# A minibinder for an Arc1-like N-terminal domain protein

The target is a nuclear-export cofactor Arc1-like N-terminal domain-containing protein from Solanaceae, and the sequence used may be just one domain. Its site is a largely helical surface, with hydrophobic side chains bordered by polar ones.

Target sequence: MASADQKQNIVSALSKHLSTLSLDPNSDKDIKSLCTEILNSSQKDNELVKWVEFASNFPVDSGASFKALSKLNEDLSKKSVILGNGLKISAADIVVFASVYSSVISLSNSDRNKLPHLLRWMDYIQVC

The starting binder, with 64 residues in three helices: MDEEFVRIFRLFIILFVLVEDEEALEELQEEALKFFRENPGNGGEYEEQFRIVFRLIRRRRRRQ

In silico complex, binder last:
């Protein structure tokens, strides 16, 4: 279980390494709020920000996660990567991959077989 | 599955993508490995997932 102590350790590490971004290590803000502050202060691309929000909000509930995976599977039907139309992976591919991985490996073979575009994409990201 | 743990794991990965300083990236990697070691109930699976994702982060940076 992620405890208050584990959360504090993560915040502490962030504060140590991101002090140039003026993070407050004593903030009551949750980790998601801190990521949002980092995103906003770093002037990251708006498309990346949208996919980071998707990844951070990806549902843990199995029914809701399967719906989100199915939508992502359809989005990937004609694409090799999350951003753009080419073959070059970006930070968006990595954050989305990380957010969905545990949900995908927990699926039954039957449900996993309903997501062929997603599985192709996950294989590509791991080998390219 | 511990919902809070999953969310913190995902946020760790998001931070790895956002942090551009190489020294900071290495220190966050060590904190993540410590985090997984301190949570042995899920240690094998989350540690494997982390290693996969971290390899992708490093490979992409090398190609940049």
């Amino acid at each position: 279980m992620a405890s208050a102590d584990q959360k504090q350790n993560i915040v502490s590490a962030l504060s140590k390494h991101l002090s140039t971004l003026s993070l407050d290590p004593n903030s009551d803000k949750d980790i998601k709020s801190l990521c949002t502050e980092i995103l906003n202060s770093s002037q990251k691309d708006n498309e990346l920000v949208k996919w980071v929000e998707f990844a951070s909000n990806f549902p843990v509930d199995s029914g809701a996660s399967f719906k989100a995976l199915s939508k992502l599977n359809e989005d990937l039907s004609k694409k090799s990567v999350i951003l753009g139309n080419g073959l070059k992976i970006s930070a968006a591919d990595i954050v989305v991959f990380a957010s969905v991985y545990s949900s995908v490996i927990s699926l039954s073979n039957s449900d996993r077989n309903k997501l062929p575009h997603l599985l192709r994409w996950m294989d590509y990201i791991q080998v390219c | 599955m511990d919902e809070e743990f999953v969310r913190i794991f995902r946020l760790f990965i998001i931070l790895f993508v956002l942090v551009e300083d190489e020294e900071a990236l290495e220190e966050l990697q060590e904190e993540a490995l410590k985090f997984f070691r301190e949570n042995p109930g899920n240690g094998g699976e989350y540690e494997e997932q982390f290693r996969i994702v971290f390899r992708l982060i490093r490979r992409r940076r090398r190609r940049q």

All structures and effects on binding are computed rather than measured. Each variant is made from the running best and compared with it.

## Helix 1 and the first loop

Changing Asp21 to Ser, in the binder's first loop, is predicted to leave binding about the same. The aspartate has no steady partner at this stage, and the serine only grazes target His17. Binder Leu11 and Leu15 lose contact with target Lys32 and Cys35 respectively, at no evident cost. The starting design remains the running best.

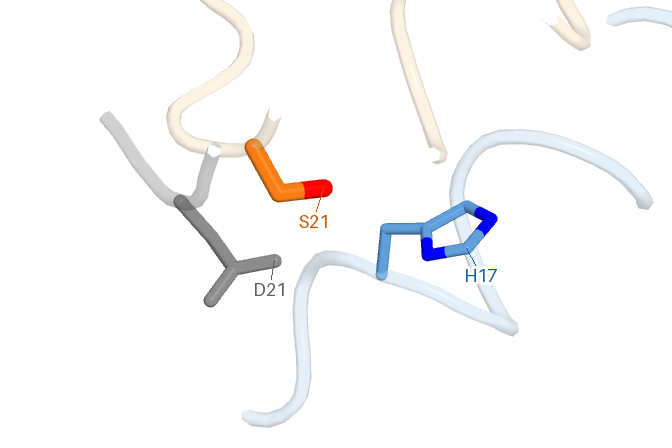
Asp21 to Ser beside target His17, with the old side chain gray, the new one orange and target residues blue. In every panel, a dashed line is a polar contact in that particular model; the text counts only contacts that most of the models share.

Val19 to Leu in helix 1, with Lys34 to Arg in helix 2, is predicted to strengthen binding. The contacts do not explain this: Val19 rests on target Leu18, neither new side chain has a steady partner, and binder Leu11 leaves target Cys35. Leucine generally suits a helix better than valine, which may contribute, but neither edit is tested alone. Both are carried forward.

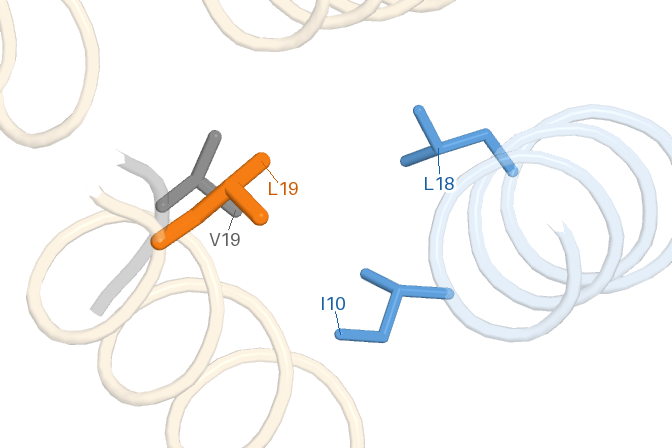
Val19 to Leu, with target Ile10 and Leu18.

Next come Phe5 to Trp and Arg10 to Tyr, both in helix 1, and the model predicts weaker binding. Arg10 lies against target Phe58 and Ser99 and hydrogen-bonds to their backbones. The shorter, uncharged tyrosine sits against target Ala55 and Ser56 instead, while position 5 has no steady contact either way. The binder's pose shifts, so the cause may extend beyond one side chain. The pair is dropped.

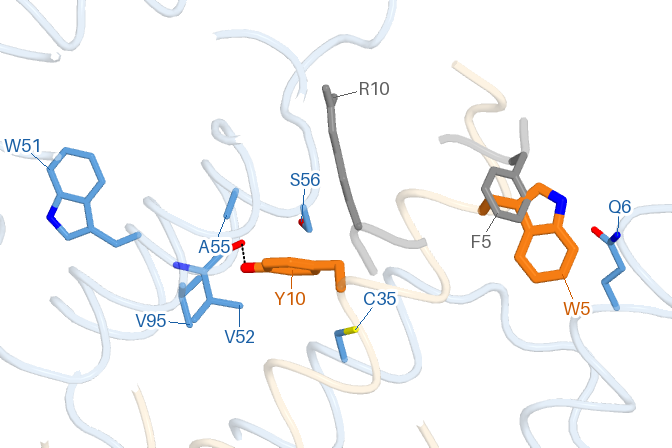
Arg10 to Tyr and Phe5 to Trp, with target residues including Gln6, Ala55 and Ser56.

Ile13 to Leu and Val17 to Gln in helix 1, plus Ile52 to Gln in helix 3, are expected to weaken binding greatly. The variant cannot be placed reliably, so only the old contacts are known. Ile13 touches target Ala98, Val17 covers target Ala91, Ile94 and Val95, and Ile52 meets target Phe97, Tyr101 and Gln126. Putting two polar amides on this mostly nonpolar surface is a plausible cause. None of the edits is kept.

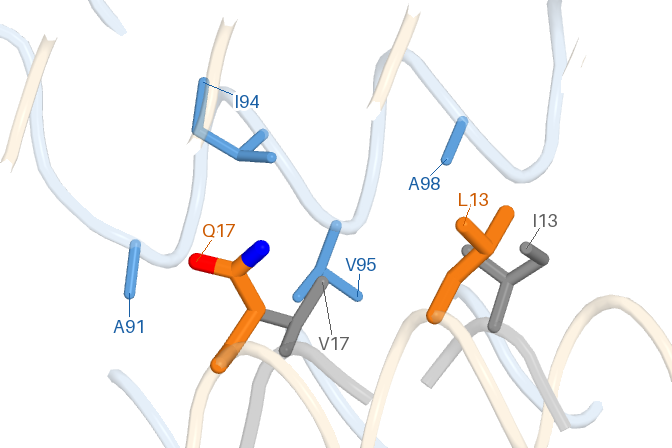
Val17 to Gln and Ile13 to Leu, with target Ala91, Ile94, Val95 and Ala98.

## Contacts along the three helices

One variant edits each helix, with Phe12 to Ala, Phe35 to His and Leu56 to Val, and is predicted to strengthen binding greatly. Ala12 only brushes target Leu14 and Ile31, where the phenylalanine was seated. His35 reaches target Gln6, whereas Phe35 had no steady partner. Val56 keeps target Phe97 and Gln126 but gives up Ile125.

Helix 3 also rearranges its contacts: binder Gln49 gains a hydrogen bond to target Ser102 and Val53 meets target Tyr101, while Ile52 leaves target Phe97 and Gln126. Smaller side chains may let the helices settle better, though this variant cannot divide the credit. All three edits enter the running best.

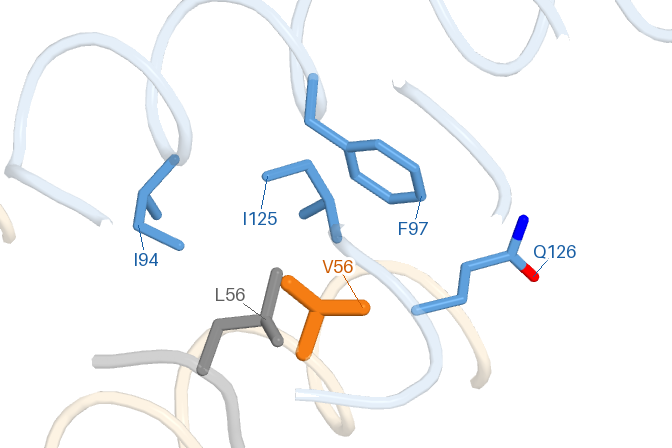
Leu56 to Val, with target Ile94, Phe97, Ile125 and Gln126.

Leu11 to Ile, in helix 1, is predicted to weaken binding sharply. Both side chains touch target Asp28, Ile31 and Lys32, but only leucine also reaches Ser56. The two are equal in size, so shape is the likely issue: isoleucine branches next to the backbone and presumably fills this space less well. Leu11 stays.

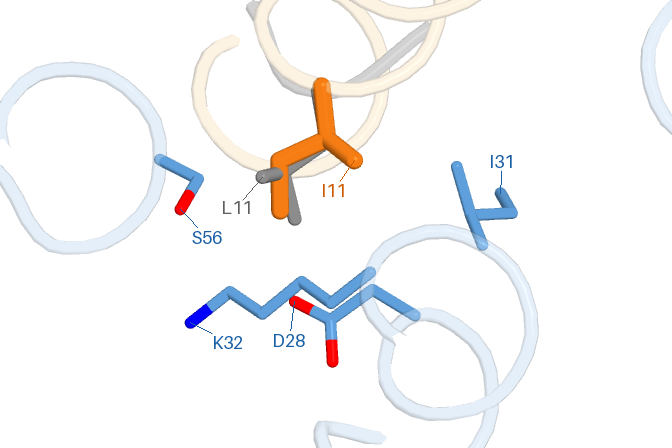
Leu11 to Ile, with target Asp28, Ile31, Lys32 and Ser56.

With Glu4 to Val in helix 1, and Ala24 to Val and Glu27 to Leu in helix 2, predicted binding is much weaker. The glutamates form salt bridges with target Lys7 and Lys16 respectively, and both bridges disappear. Val4 merely skims target Asp24, Val24 gives up alanine's contact with target His17, and Leu27 lands on target Val11. The bond from binder Gln49 to target Ser102 goes too. New hydrophobic contacts apparently do not repay these losses, and the variant is discarded.

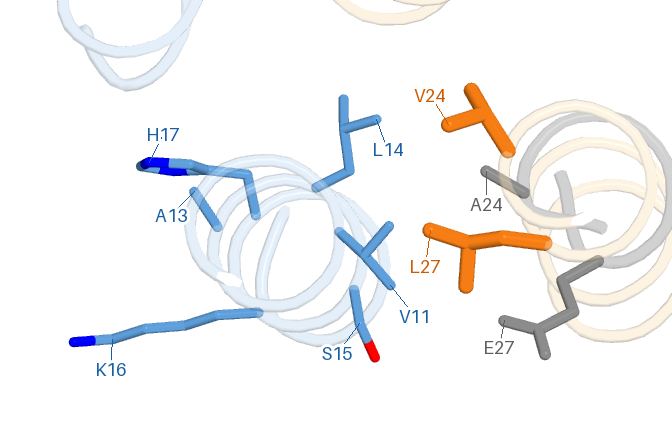
Glu27 to Leu and Ala24 to Val, with target residues including Val11, Lys16 and His17.

Glu23 to Leu, in helix 2, also comes under the model's scrutiny and is predicted to weaken binding. The glutamate lies against target His17, whereas leucine finds no steady partner, and binder Gln49 again loses its bond to target Ser102. An acid probably suits the neighborhood of target Lys16 and His17 better than a hydrocarbon does. Glu23 is retained.

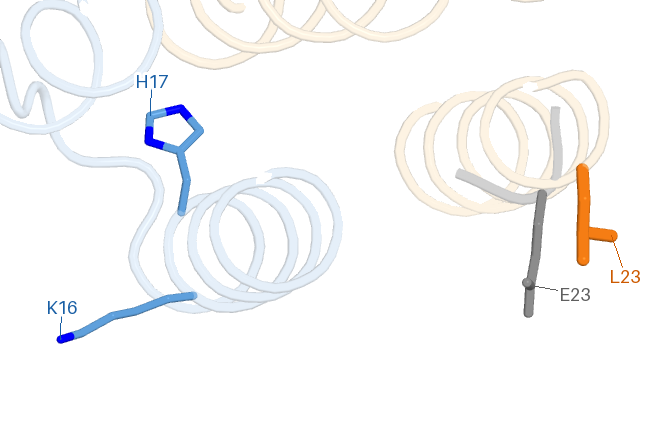
Glu23 to Leu, with target Lys16 and His17.

Pairing Asp21 to Glu in the loop with Ile57 to Met in helix 3 is predicted to weaken binding severely. In the running best, Asp21 now hydrogen-bonds to target His17, which the longer glutamate hardly meets. Met57 makes fuller contact with target Ile94 than isoleucine does, but binder Gln49 trades target Ser102 for the backbone of Ala98, and Val53 leaves target Phe97. Either edit could be responsible, and neither is adopted.

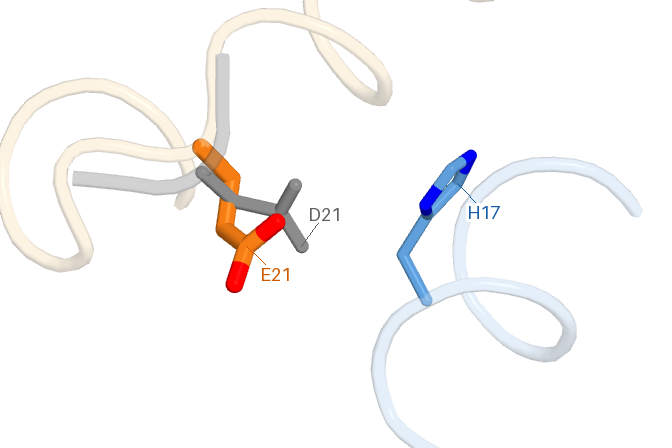
Asp21 to Glu, with target His17.

## Polar contacts and the chain ends

For Gln49 to Val, in helix 3, the prediction is a large weakening of binding. Glutamine lies along target Tyr101 and Ser102 and hydrogen-bonds to the serine. Valine touches target Ala98 and Tyr101 but has no polar side-chain group. Nearby, binder Ile52 loses target Tyr101, and Val53 loses target Phe97 and Ala98. This lone edit suggests that glutamine's reach and amide help seat the helix, and Gln49 stays.

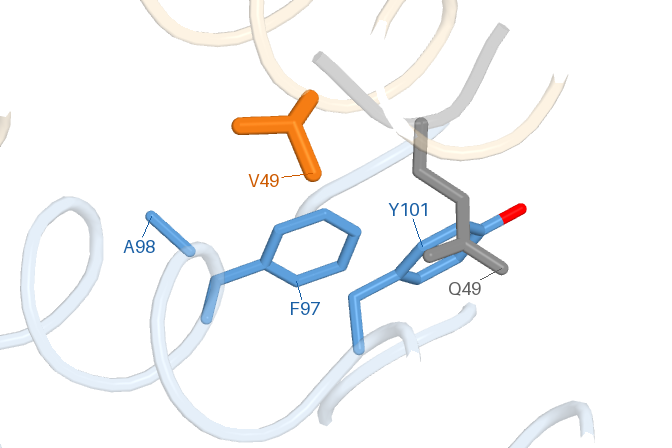
Gln49 to Val, with the old binder laid onto the new pose and target Phe97, Ala98 and Tyr101 drawn.

Glu4 to Arg in helix 1 and Gln64 to Phe at the C-terminus are together expected to weaken binding substantially. Reversing the charge at position 4 removes the salt bridge to target Lys7, leaving the arginine in glancing contact with target Asn26 and Asp28. Position 64 has no steady partner in either form, but binder Arg63 loses its hold on target Cys128. Both ends change, so the cause is uncertain, and the pair is rejected.

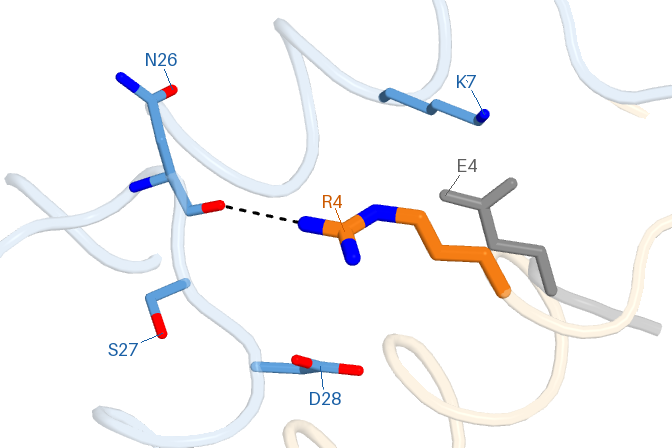
Glu4 to Arg, with target Lys7, Asn26, Ser27 and Asp28.

His35 to Phe, restoring the starting residue in helix 2, is predicted to weaken binding greatly. Both rings rest against target Gln6, although with phenylalanine the bond from binder Gln49 to target Ser102 is lost. The local contacts explain little, but a smaller, polar ring may be the better neighbor for a glutamine amide. This isolates one of the earlier three edits and shows that histidine matters in this background. His35 stays.

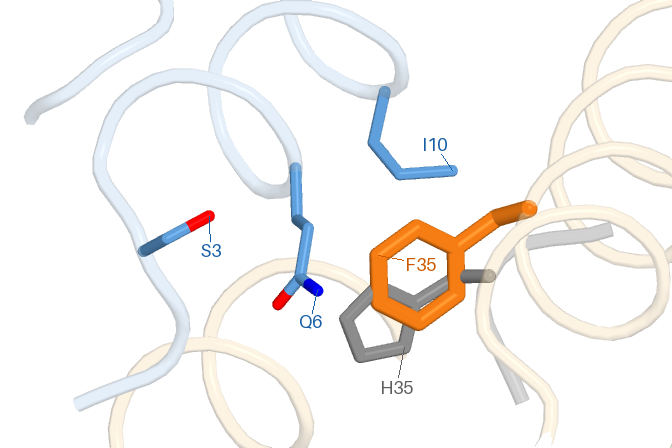
His35 to Phe, with target Ser3, Gln6 and Ile10.

## Around target His17, Tyr101 and Ser99

Phe16 to Leu, Ala24 to Ile and Ile52 to Phe, one in each helix, are predicted to weaken binding drastically. No dependable pose emerges. In the running best, Phe16 covers target Leu14 and His17, Ala24 also meets His17, and Ile52 rests on target Tyr101. Removing one ring while enlarging two other side chains may spoil the fit, but that is conjecture. The running best is unchanged.

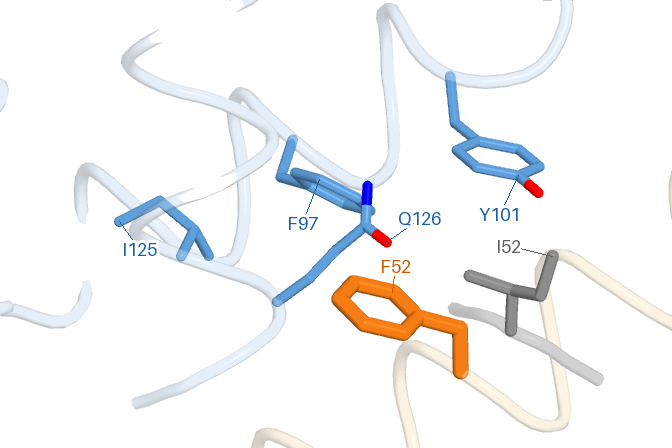
Ile52 to Phe, with target Phe97, Tyr101, Ile125 and Gln126.

Predicted binding weakens sharply with Phe16 to Tyr in helix 1 and Glu31 to Gln in helix 2. Tyrosine keeps the contacts with target Leu14 and His17. Glu31 hydrogen-bonds to target Asn9, whereas the neutral glutamine only brushes Asn9, Ile10 and Ala13. Binder Arg10 gains a bond to target Ser102 as Gln49 loses its own. The lost bonds or the added hydroxyl could be at fault, and both edits are dropped.

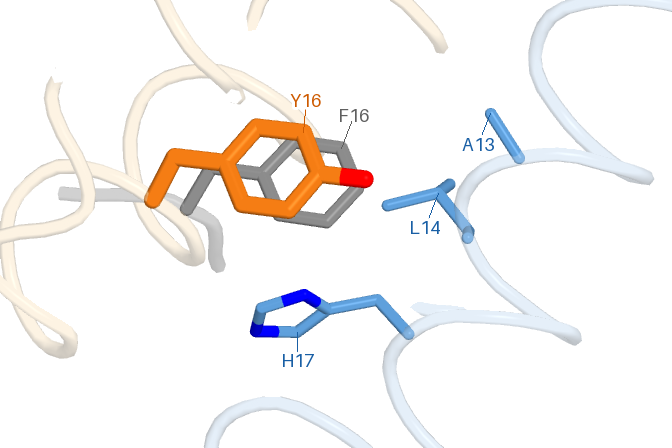
Phe16 to Tyr, with target Ala13, Leu14 and His17.

Arg10 to Leu in helix 1, combined with Glu27 to Trp in helix 2, is predicted to weaken binding. Arg10 now hydrogen-bonds to target Ser103 and the backbone of Ser99, while leucine simply touches target Ala98. Trp27 spreads over target Asn9, Ile10 and Ala13 but forfeits the salt bridge to Lys16. Nonpolar contact seems an inadequate substitute for the combined polar losses, and neither edit is kept.

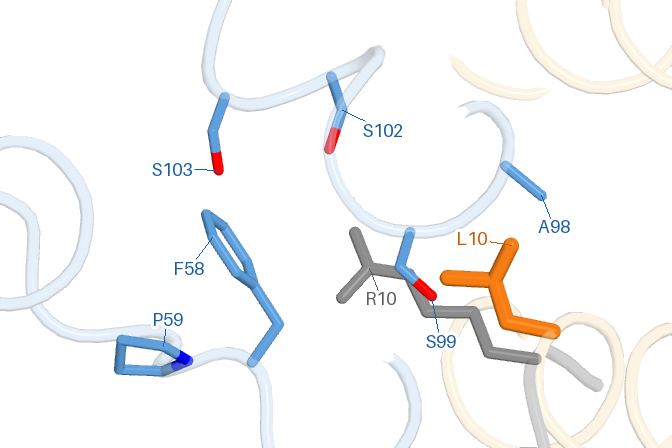
Arg10 to Leu, with target residues including Ala98, Ser99 and Ser103.

Phe5 to Asn and Arg10 to Thr, both in helix 1, leave predicted binding essentially unchanged. Asn5 gives up the ring's contacts with target Ser3, Lys7 and Ile10. Thr10 sits against target Ala98 and Ser99 without arginine's hydrogen bonds. Those bonds therefore look dispensable, at least in this pairing, which cautions against blaming the earlier results on their loss alone. The running best keeps Phe5 and Arg10.

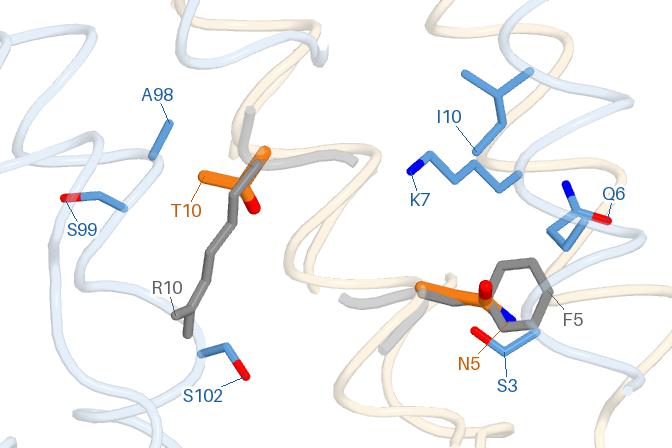
Arg10 to Thr and Phe5 to Asn, with target residues including Lys7, Ile10, Ala98 and Ser99.

## Helix 3

Arg60 to Tyr, near the end of the helix, is predicted to strengthen binding. Arginine touches target Ser90 and Ile94. Tyrosine keeps both, adds Ile89 and Ala91, and hydrogen-bonds to the Ala91 backbone. A ring tipped with a hydroxyl seems well matched to this mostly nonpolar patch and its accessible backbone. The edit joins the running best.

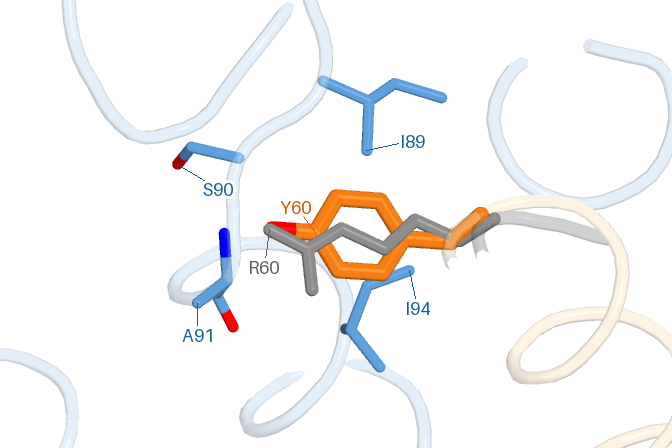
Arg60 to Tyr, with target Ile89, Ser90, Ala91 and Ile94.

Gln49 to Pro and Val53 to Ile in this helix, with Asp21 to Ser in the loop, are predicted to weaken binding greatly. Pro49 still meets target Tyr101 and Ile105 but loses Ser102 and its hydrogen bond, and proline may also distort the helix. Ile53 retains target Ala98 and Tyr101 but not Phe97. Ser21, harmless earlier, now removes a hydrogen bond to target His17. The edits cannot be separated, and none is carried forward.

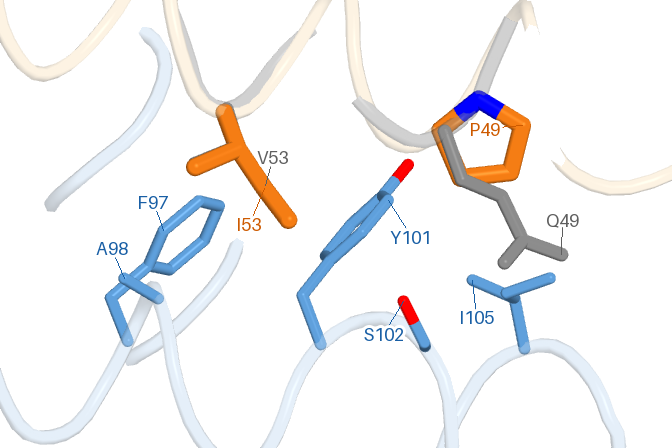
Gln49 to Pro and Val53 to Ile, with target Phe97, Ala98, Tyr101, Ser102 and Ile105.

## The final complex

The overall best carries Phe12 to Ala, Val19 to Leu, Lys34 to Arg, Phe35 to His, Leu56 to Val and Arg60 to Tyr. It is predicted to bind much more strongly than the start, with a confidently modelled interface. Here binder Leu19 reaches target Leu21 and Ile38, and His35 hydrogen-bonds to target Gln6.

Final sequence: MDEEFVRIFRLAIILFVLLEDEEALEELQEEALRHFRENPGNGGEYEEQFRIVFRVIRRYRRRQ

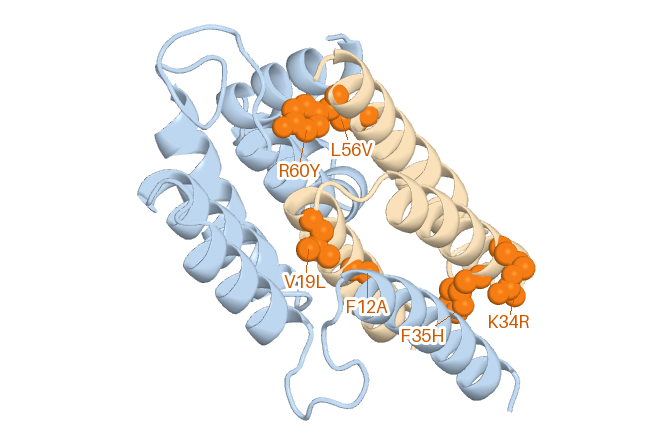
The final complex, with the target pale blue, the binder pale orange and side chains that differ from the start as orange spheres.

## What the target wants

The predictions favor a closely fitted hydrophobic center. Binder Leu11, Ile14, Leu15 and Leu18 cover the surface around target Ile31 and Cys35, with leucine clearly preferred to isoleucine at position 11. Binder Val17, Ile52, Val53 and Val56 cover the stretch from target Ile94 to Tyr101. Extra bulk is no general remedy, since the large predicted gain comes with smaller side chains.

Around that center, single edits support binder Gln49 at target Ser102, His35 at target Gln6, Glu23 near target His17 and Tyr60 over target Ile89 to Ile94. Combined edits suggest, less firmly, keeping binder Glu4 and Glu27 opposite target Lys7 and Lys16. Binder positions 5 and 10 tolerate a pair of small polar residues.

The predictions argue against putting amides on the hydrophobic center, swapping the rim's acids for nonpolar or basic residues, and shortening Gln49 to a side chain that cannot hydrogen-bond.